Antibody variants against the Myb-like domain of a yeast termination factor

The starting design is an antibody Fv that sits across the helices of the Myb-like domain of the RNA polymerase I termination factor from Saccharomyces cerevisiae.

Target: KFTPSEENALDQFIEEYMKIRGLDRRQMCERIWSTDGVIRDGFWANISKVLPYRTRSSIYKHIRRKY

Starting design: VH: EVQLVESGGGLVQPGGSLRLSCAASGFSIFIYRMNWVRQAPGKGLEWVGEITTLFPPSTTHYAESVKGRFTISRDDSKNSLYLQMNSLKTEDTAVYYCARTSRFSFGPPNNPGYSEPWGQGTTVTVSS VL: DIVMTQTPLSLSVTPGQPASISCKSSQSLLNSKGKTKLNWVLQKPGQSPQRLIYEVSNRDSGVPDRFSGSGSGTDFTLKISRVEAEDVGVYYCMQDLKGLTFGQGTKLEIK

In silico complex, binder last:
Amino acid sequence: KFTPSEENALDQFIEEYMKIRGLDRRQMCERIWSTDGVIRDGFWANISKVLPYRTRSSIYKHIRRKY
Amino acid sequence: EVQLVESGGGLVQPGGSLRLSCAASGFSIFIYRMNWVRQAPGKGLEWVGEITTLFPPSTTHYAESVKGRFTISRDDSKNSLYLQMNSLKTEDTAVYYCARTSRFSFGPPNNPGYSEPWGQGTTVTVSS
Amino acid sequence: DIVMTQTPLSLSVTPGQPASISCKSSQSLLNSKGKTKLNWVLQKPGQSPQRLIYEVSNRDSGVPDRFSGSGSGTDFTLKISRVEAEDVGVYYCMQDLKGLTFGQGTKLEIK
């Protein structure tokens, strides 16, 4: 279970990623839910660094539920 | 766009104190390792210290030359980094920069306005 | 403590000619993820530092392709294939594995 502080950190990372890629919110959701299930530019690997004590799988499931 | 702006520099006597600020915009400082770096007149760049990311809980680390005299802190609600300098010496005279260390690799940005930030620095002069 | 040593400390180059700067670290800069944390930073006259190269050989956005970085282990090199007037300044190698440690700097001038 993620704390509010952890959730905020993940959200801020996603906002920065959107700025770097020039994405609006709809485009970001499409990338998170793509039919390939993979964002090729290393999104999932990088977001895992925000909370290094959490598993990649738990971060993945949390983000997809929220977005 | 990503920016860092240092402030709080000035003239101070030896033994005095000064607090520098670094305001960040375009990114959240608590997900990055943040650093203070200084440059004495006519000299090279010298690392002062760092504060690590919020997760796991932050730690601070300092160059030996400032340990015990300088304290780095962060206010996440103001997206700001601070350097408290006590017991100042003439050799602390320098331009002070804040800088971030990033571990995120997305490849080249699609947004051409994105760049790794360095501020303009703030000048500290320690003199009688 | 990681010590970074640059050579030469000063370099005077005719425009259009190549330049090469060497950097040696006192220990490996390899992190647990297999990345070598060696960077090159340029400080142009009167300006703040700016990063040119990260992780040995990756150019930052907007850095001309005449700049290239290479190296392995503890030995690293920055090359400028054809020096231009705008390249003047002080070049630093910098490690960001543990803290930030800079070389002494190499002042590049046009002759």
């Amino acid at each position: 279970k993620f704390t509010p502080s952890e959730e905020n950190a993940l959200d801020q990372f996603i906002e920065e990623y959107m700025k770097i890629r020039g994405l609006d919110r709809r485009q970001m959701c499409e990338r998170i839910w793509s039919t390939d299930g993979v964002i090729r530019d290393g999104f999932w690997a990088n977001i895992s660094k925000v909370l290094p004590y959490r598993t990649r799988s738990s971060i993945y499931k949390h983000i997809r539920r929220k977005y | 766009e990503v920016q860092l702006v240092e402030s709080g520099g000035g003239l101070v006597q030896p033994g005095g104190s000064l607090r520098l600020s670094c305001a960040a915009s375009g990114f959240s400082i608590f997900i990055y390792r943040m650093n203070w770096v200084r440059q004495a007149p006519g000299k090279g760049l010298e690392w002062v210290g760092e504060i690590t990311t919020l997760f796991p809980p932050s730690t601070t680390h300092y160059a030996e030359s400032v340990k015990g005299r300088f304290t780095i802190s962060r206010d996440d609600s103001k997206n700001s980094l601070y350097l408290q300098m006590n017991s100042l010496k003439t050799e602390d005279t320098a331009v002070y920069y804040c800088a971030r260390t990033s571990r995120f690799s997305f490849g080249p940005p699609n947004n051409p306005g994105y760049s790794e930030p360095w501020g303009q620095g703030t000048t500290v002069t320690v003199s009688s | 403590d990681i010590v970074m040593t640059q050579t030469p400390l000063s370099l005077s180059v005719t425009p259009g000619q190549p330049a090469s700067i060497s950097c040696k670290s006192s220990q490996s800069l390899l992190n647990s993820k297999g990345k070598t944390k060696l960077n090159w930073v340029l400080q142009k006259p009167g300006q703040s530092p700016q990063r040119l190269i990260y992780e040995v050989s990756n150019r930052d956005s907007g850095v001309p392709d005449r700049f290239s970085g290479s190296g392995s282990g503890t030995d690293f090199t920055l090359k400028i294939s054809r020096v231009e007037a705008e390249d003047v300044g002080v070049y630093y190698c910098m490690q960001d594995l543990k803290g930030l440690t800079f070389g002494q700097g190499t002042k590049l001038e046009i002759k």

All structures and binding effects here are computed, not measured. Numbering runs sequentially along each chain, and binder residues are marked heavy or light.

In CDR-H1, heavy F30 and I31 cover target A9, Q12 and F13. In CDR-H2, heavy F55 lies against target S5, E6, A9, L51 and Y53. CDR-H3 sets heavy F104 and F106 around target F13 and hydrogen-bonds to target R21, N46 and K49. This design is the first reference, and only a superior mutant replaces a reference.

1. Problem: What happens with P to Y at heavy position 108 and N to W at heavy position 110? Solution: The mutant is far inferior by the score. In the reference, the heavy P108 backbone and heavy N110 both hydrogen-bond to target R21. Two large aromatics may not fit this stretch of CDR-H3, but the mutant cannot be placed reliably, so its contacts are unknown.

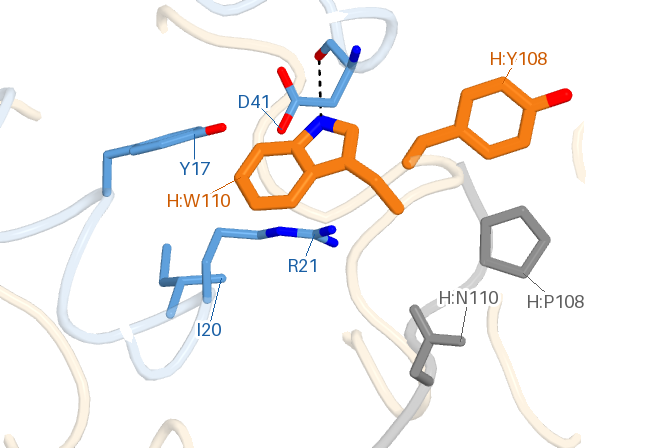
Heavy Y108 and W110 near target Y17, I20, R21 and D41, with the old binder overlaid (old side chains gray, new orange, target blue). Dashes in these pictures mark polar contacts in a single prediction; the text follows the consensus of the predictions, so the two can differ.

2. Problem: How do F to T at heavy position 30 and F to Q at heavy position 106 fare? Solution: The modelled interaction gets weaker. Heavy F30 rests on target A9 and Q12, whereas threonine only grazes Q12. Heavy F106 covers target F13, Y17, I20 and N46, whereas glutamine just reaches I20 and R21. Lost hydrophobic packing is the likely cost, though the two shares cannot be separated.

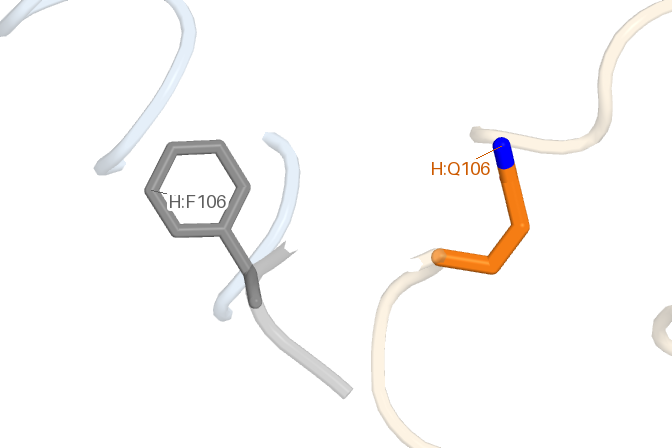
F to Q at heavy position 106, with the old binder overlaid.

3. Problem: What of three heavy substitutions, Y to D at position 32, F to L at 104 and F to H at 106? Solution: By the score, this mutant is far inferior. No dependable pose emerges. Heavy Y32 hydrogen-bonds to target E16, which could repel an aspartate, and both replacements for phenylalanine offer target F13 less nonpolar surface. Any of these might contribute.

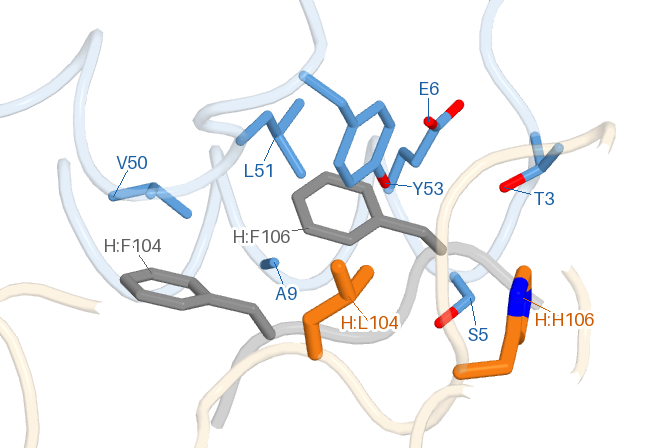
Heavy L104 and H106 with target T3, S5, E6, A9, V50, L51 and Y53, old binder overlaid.

4. Problem: Suppose the heavy chain takes N to P at position 110, Y to N at 114 and S to R at 115? Solution: The modelled interaction gets much weaker. In the reference, heavy N110 holds target I20 and R21, heavy Y114 engages target E16 and I20, and heavy S115 has no lasting contact. The mutant's placement is too uncertain to show which substitution matters.

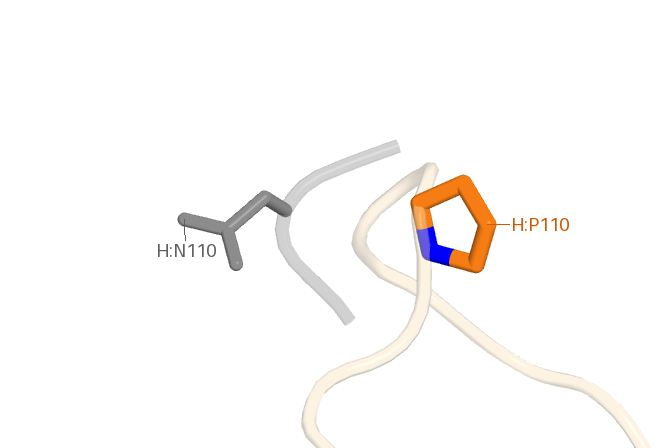
N to P at heavy position 110, with the old binder overlaid.

5. Problem: What follows from S to D at heavy position 105 and G to Y at heavy position 107? Solution: The score is essentially unchanged. Heavy D105 keeps serine's backbone hydrogen bond to target N46. Where glycine only skims target R21, heavy Y107 bonds through its backbone to target R21 and D41. However, heavy F106 and N110 each lose a contact with target I20, perhaps cancelling the gain.

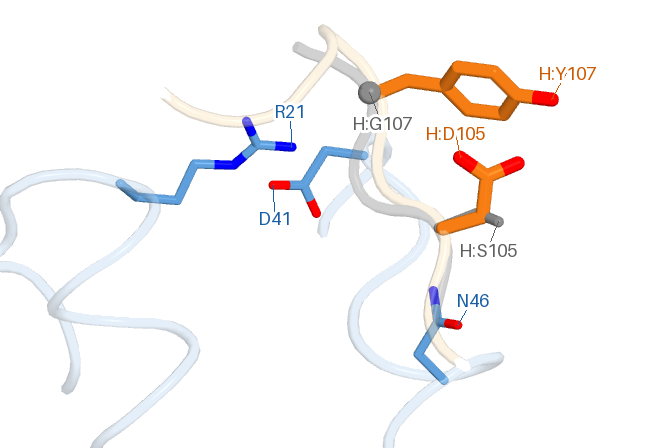
Heavy D105 and Y107 with target R21, D41 and N46.

6. Problem: And F to L at heavy position 30, with P to T at heavy position 109? Solution: Mutant and reference score about level. Heavy L30 keeps target A9 but gives up Q12, which also loses its hydrogen bond from heavy S28. Heavy T109 bonds to the backbone of target I20, which proline only brushes. These changes plausibly offset each other.

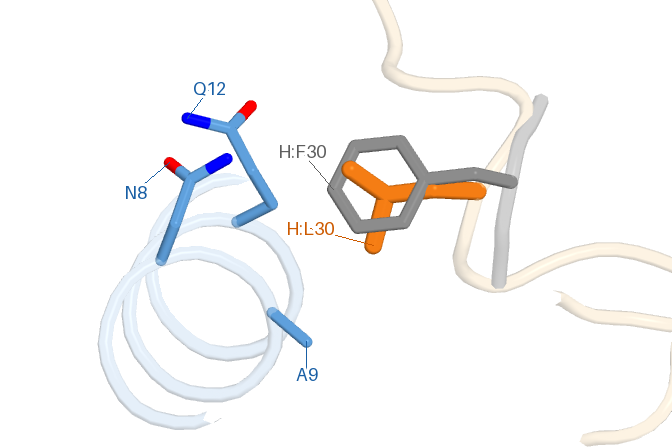
F to L at heavy position 30, beside target N8, A9 and Q12.

7. Problem: Where do Y to H at heavy position 32 and P to M at heavy position 56 lead? Solution: The modelled interaction stays about the same. Histidine preserves tyrosine's hydrogen bond and packing with target E16, and methionine rests on target P52 as proline does. Heavy R100 loses its salt bridge to target E16 without an evident net cost.

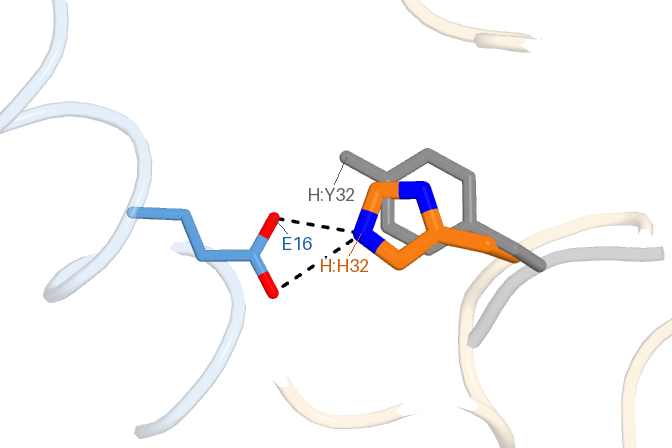
Y to H at heavy position 32, beside target E16.

8. Problem: What about R to P at heavy position 103 and S to D at heavy position 105? Solution: Far superior by the score, this mutant becomes the reference. The backbone hydrogen bonds to target K49 and N46 persist, and heavy D105 adds a salt bridge to K49. The same aspartate forms no such bridge in mutant 5, which retains heavy R103. Removing that positive charge may free the lysine to pair, and proline may stiffen the loop, but the credit belongs to the combination.

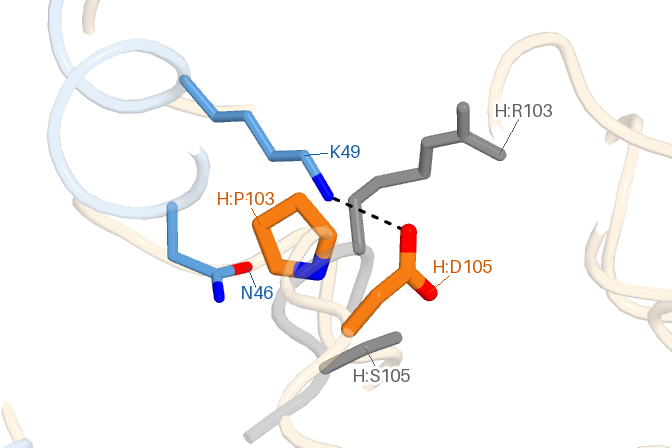
Heavy P103 and D105 with target N46 and K49.

9. Problem: How does the design respond to N to P at heavy position 110 and K to D at light position 33? Solution: The score hardly moves. In CDR-L1, light D33 makes a salt bridge to target K49, which the old lysine scarcely meets. Heavy P110 gives up asparagine's hydrogen bond and packing with target R21 and only grazes I20, so the trade may be even.

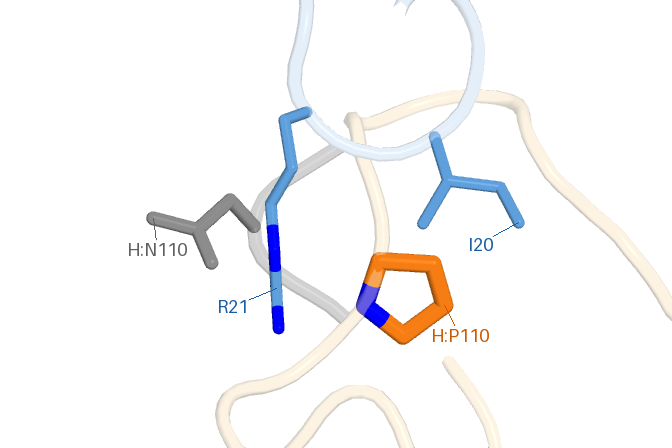
N to P at heavy position 110, beside target I20 and R21.

10. Problem: What comes of I to L at heavy position 31 and G to N at heavy position 107? Solution: The modelled interaction gets stronger, and both substitutions are carried forward. Heavy I31 contacts target A9 and F13, while leucine spans Q12, F13 and V50. Heavy N107 adds only a faint touch on target R21. A better fit for leucine is the natural inference, although no mutant isolates it.

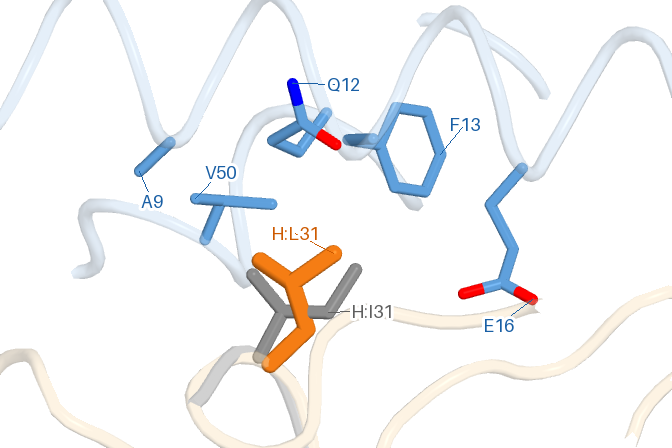
I to L at heavy position 31, among target A9, Q12, F13, E16 and V50.

11. Problem: In CDR-H2, what do L to T at heavy position 54 and P to G at heavy position 56 do? Solution: The result is inferior by the score. Threonine contacts target P52, where leucine only skims target S5, but glycine abandons proline's hold on P52. Heavy F55 also leaves target S5 and E6 and picks up V50. A more flexible loop may seat that ring less well.

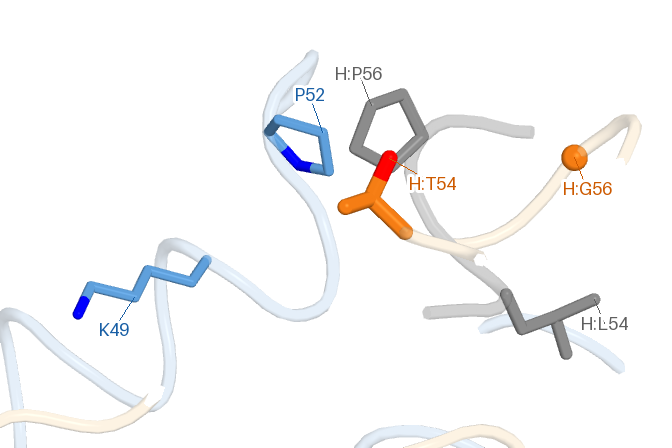
Heavy T54 and G56 with target K49 and P52, old binder overlaid.

12. Problem: What is the effect of N to D at heavy position 107 and P to Y at heavy position 109? Solution: The modelled interaction is much as before. Both old residues merely brush target R21. Aspartate does likewise, without a salt bridge, and tyrosine finds no stable partner, suggesting that these side chains are peripheral here.

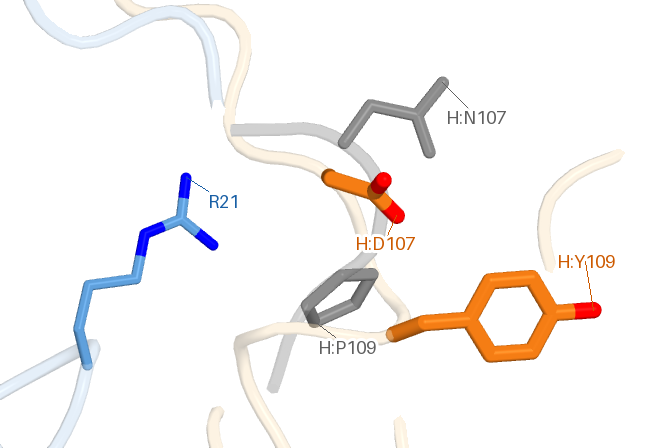
Heavy D107 and Y109 with target R21.

13. Problem: Take P to S at heavy position 57, N to P at heavy position 110 and K to E at light position 33: what results? Solution: The mutant is slightly superior by the score and becomes the reference. Heavy P110 exchanges asparagine's contacts with target R21 for packing against I20. Light E33 gains a salt bridge to target K49 as heavy D105 loses its own. Heavy position 57 has no steady contact either way. Glutamate's reach or proline's closer packing might explain the small difference from mutant 9, but the backgrounds also differ.

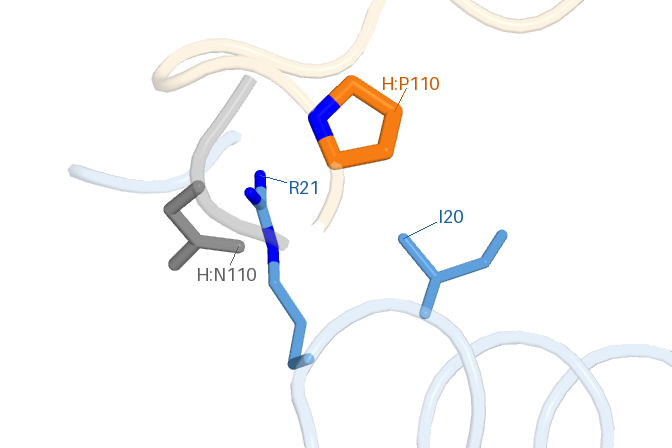
N to P at heavy position 110, beside target I20 and R21, old binder overlaid.

14. Problem: What if the heavy chain takes F to V at position 55, D to H at 105 and F to D at 106? Solution: The modelled interaction gets far weaker. No trustworthy pose remains. In the reference, heavy F55 spans the patch around target A9, heavy D105 bonds to target N46, and heavy F106 covers target F13, Y17 and I20. Valine is probably too small for its patch, and aspartate poorly suited to a hydrophobic one.

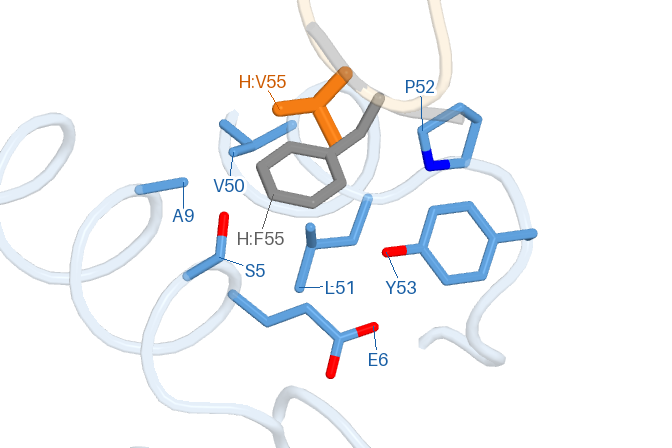
F to V at heavy position 55, with target S5, E6, A9, V50, L51, P52 and Y53.

The best design is mutant 13, which is far superior to the start by the score and has a confidently predicted interface. It carries heavy L31, S57, P103, D105, N107 and P110, and light E33.

Final design: VH: EVQLVESGGGLVQPGGSLRLSCAASGFSIFLYRMNWVRQAPGKGLEWVGEITTLFPSSTTHYAESVKGRFTISRDDSKNSLYLQMNSLKTEDTAVYYCARTSPFDFNPPPNPGYSEPWGQGTTVTVSS VL: DIVMTQTPLSLSVTPGQPASISCKSSQSLLNSEGKTKLNWVLQKPGQSPQRLIYEVSNRDSGVPDRFSGSGSGTDFTLKISRVEAEDVGVYYCMQDLKGLTFGQGTKLEIK

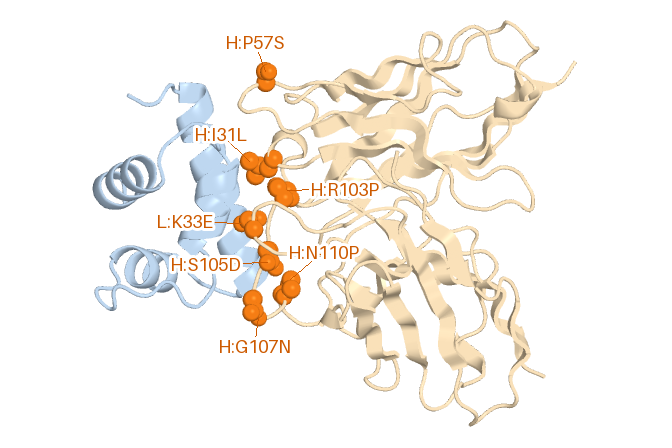
The final complex, with target pale blue, binder pale orange and side chains that differ from the start as orange spheres.

What, then, does this target want? The predictions favor large hydrophobic rings at heavy 55, against target A9, L51 and Y53, and at heavy 104 and 106, around target F13. Leucine at heavy 31 and proline at heavy 56 support that packing, with methionine tolerated at the latter. At heavy 32, tyrosine or histidine supplies a hydrogen bond to target E16. Near target K49, the favored designs combine heavy P103 with an acid at heavy 105, and a further acid at light 33 appears to add little. They disfavor combinations that shrink the central rings or make them polar, put glycine at heavy 56, or place bulky aromatics at both heavy 108 and 110.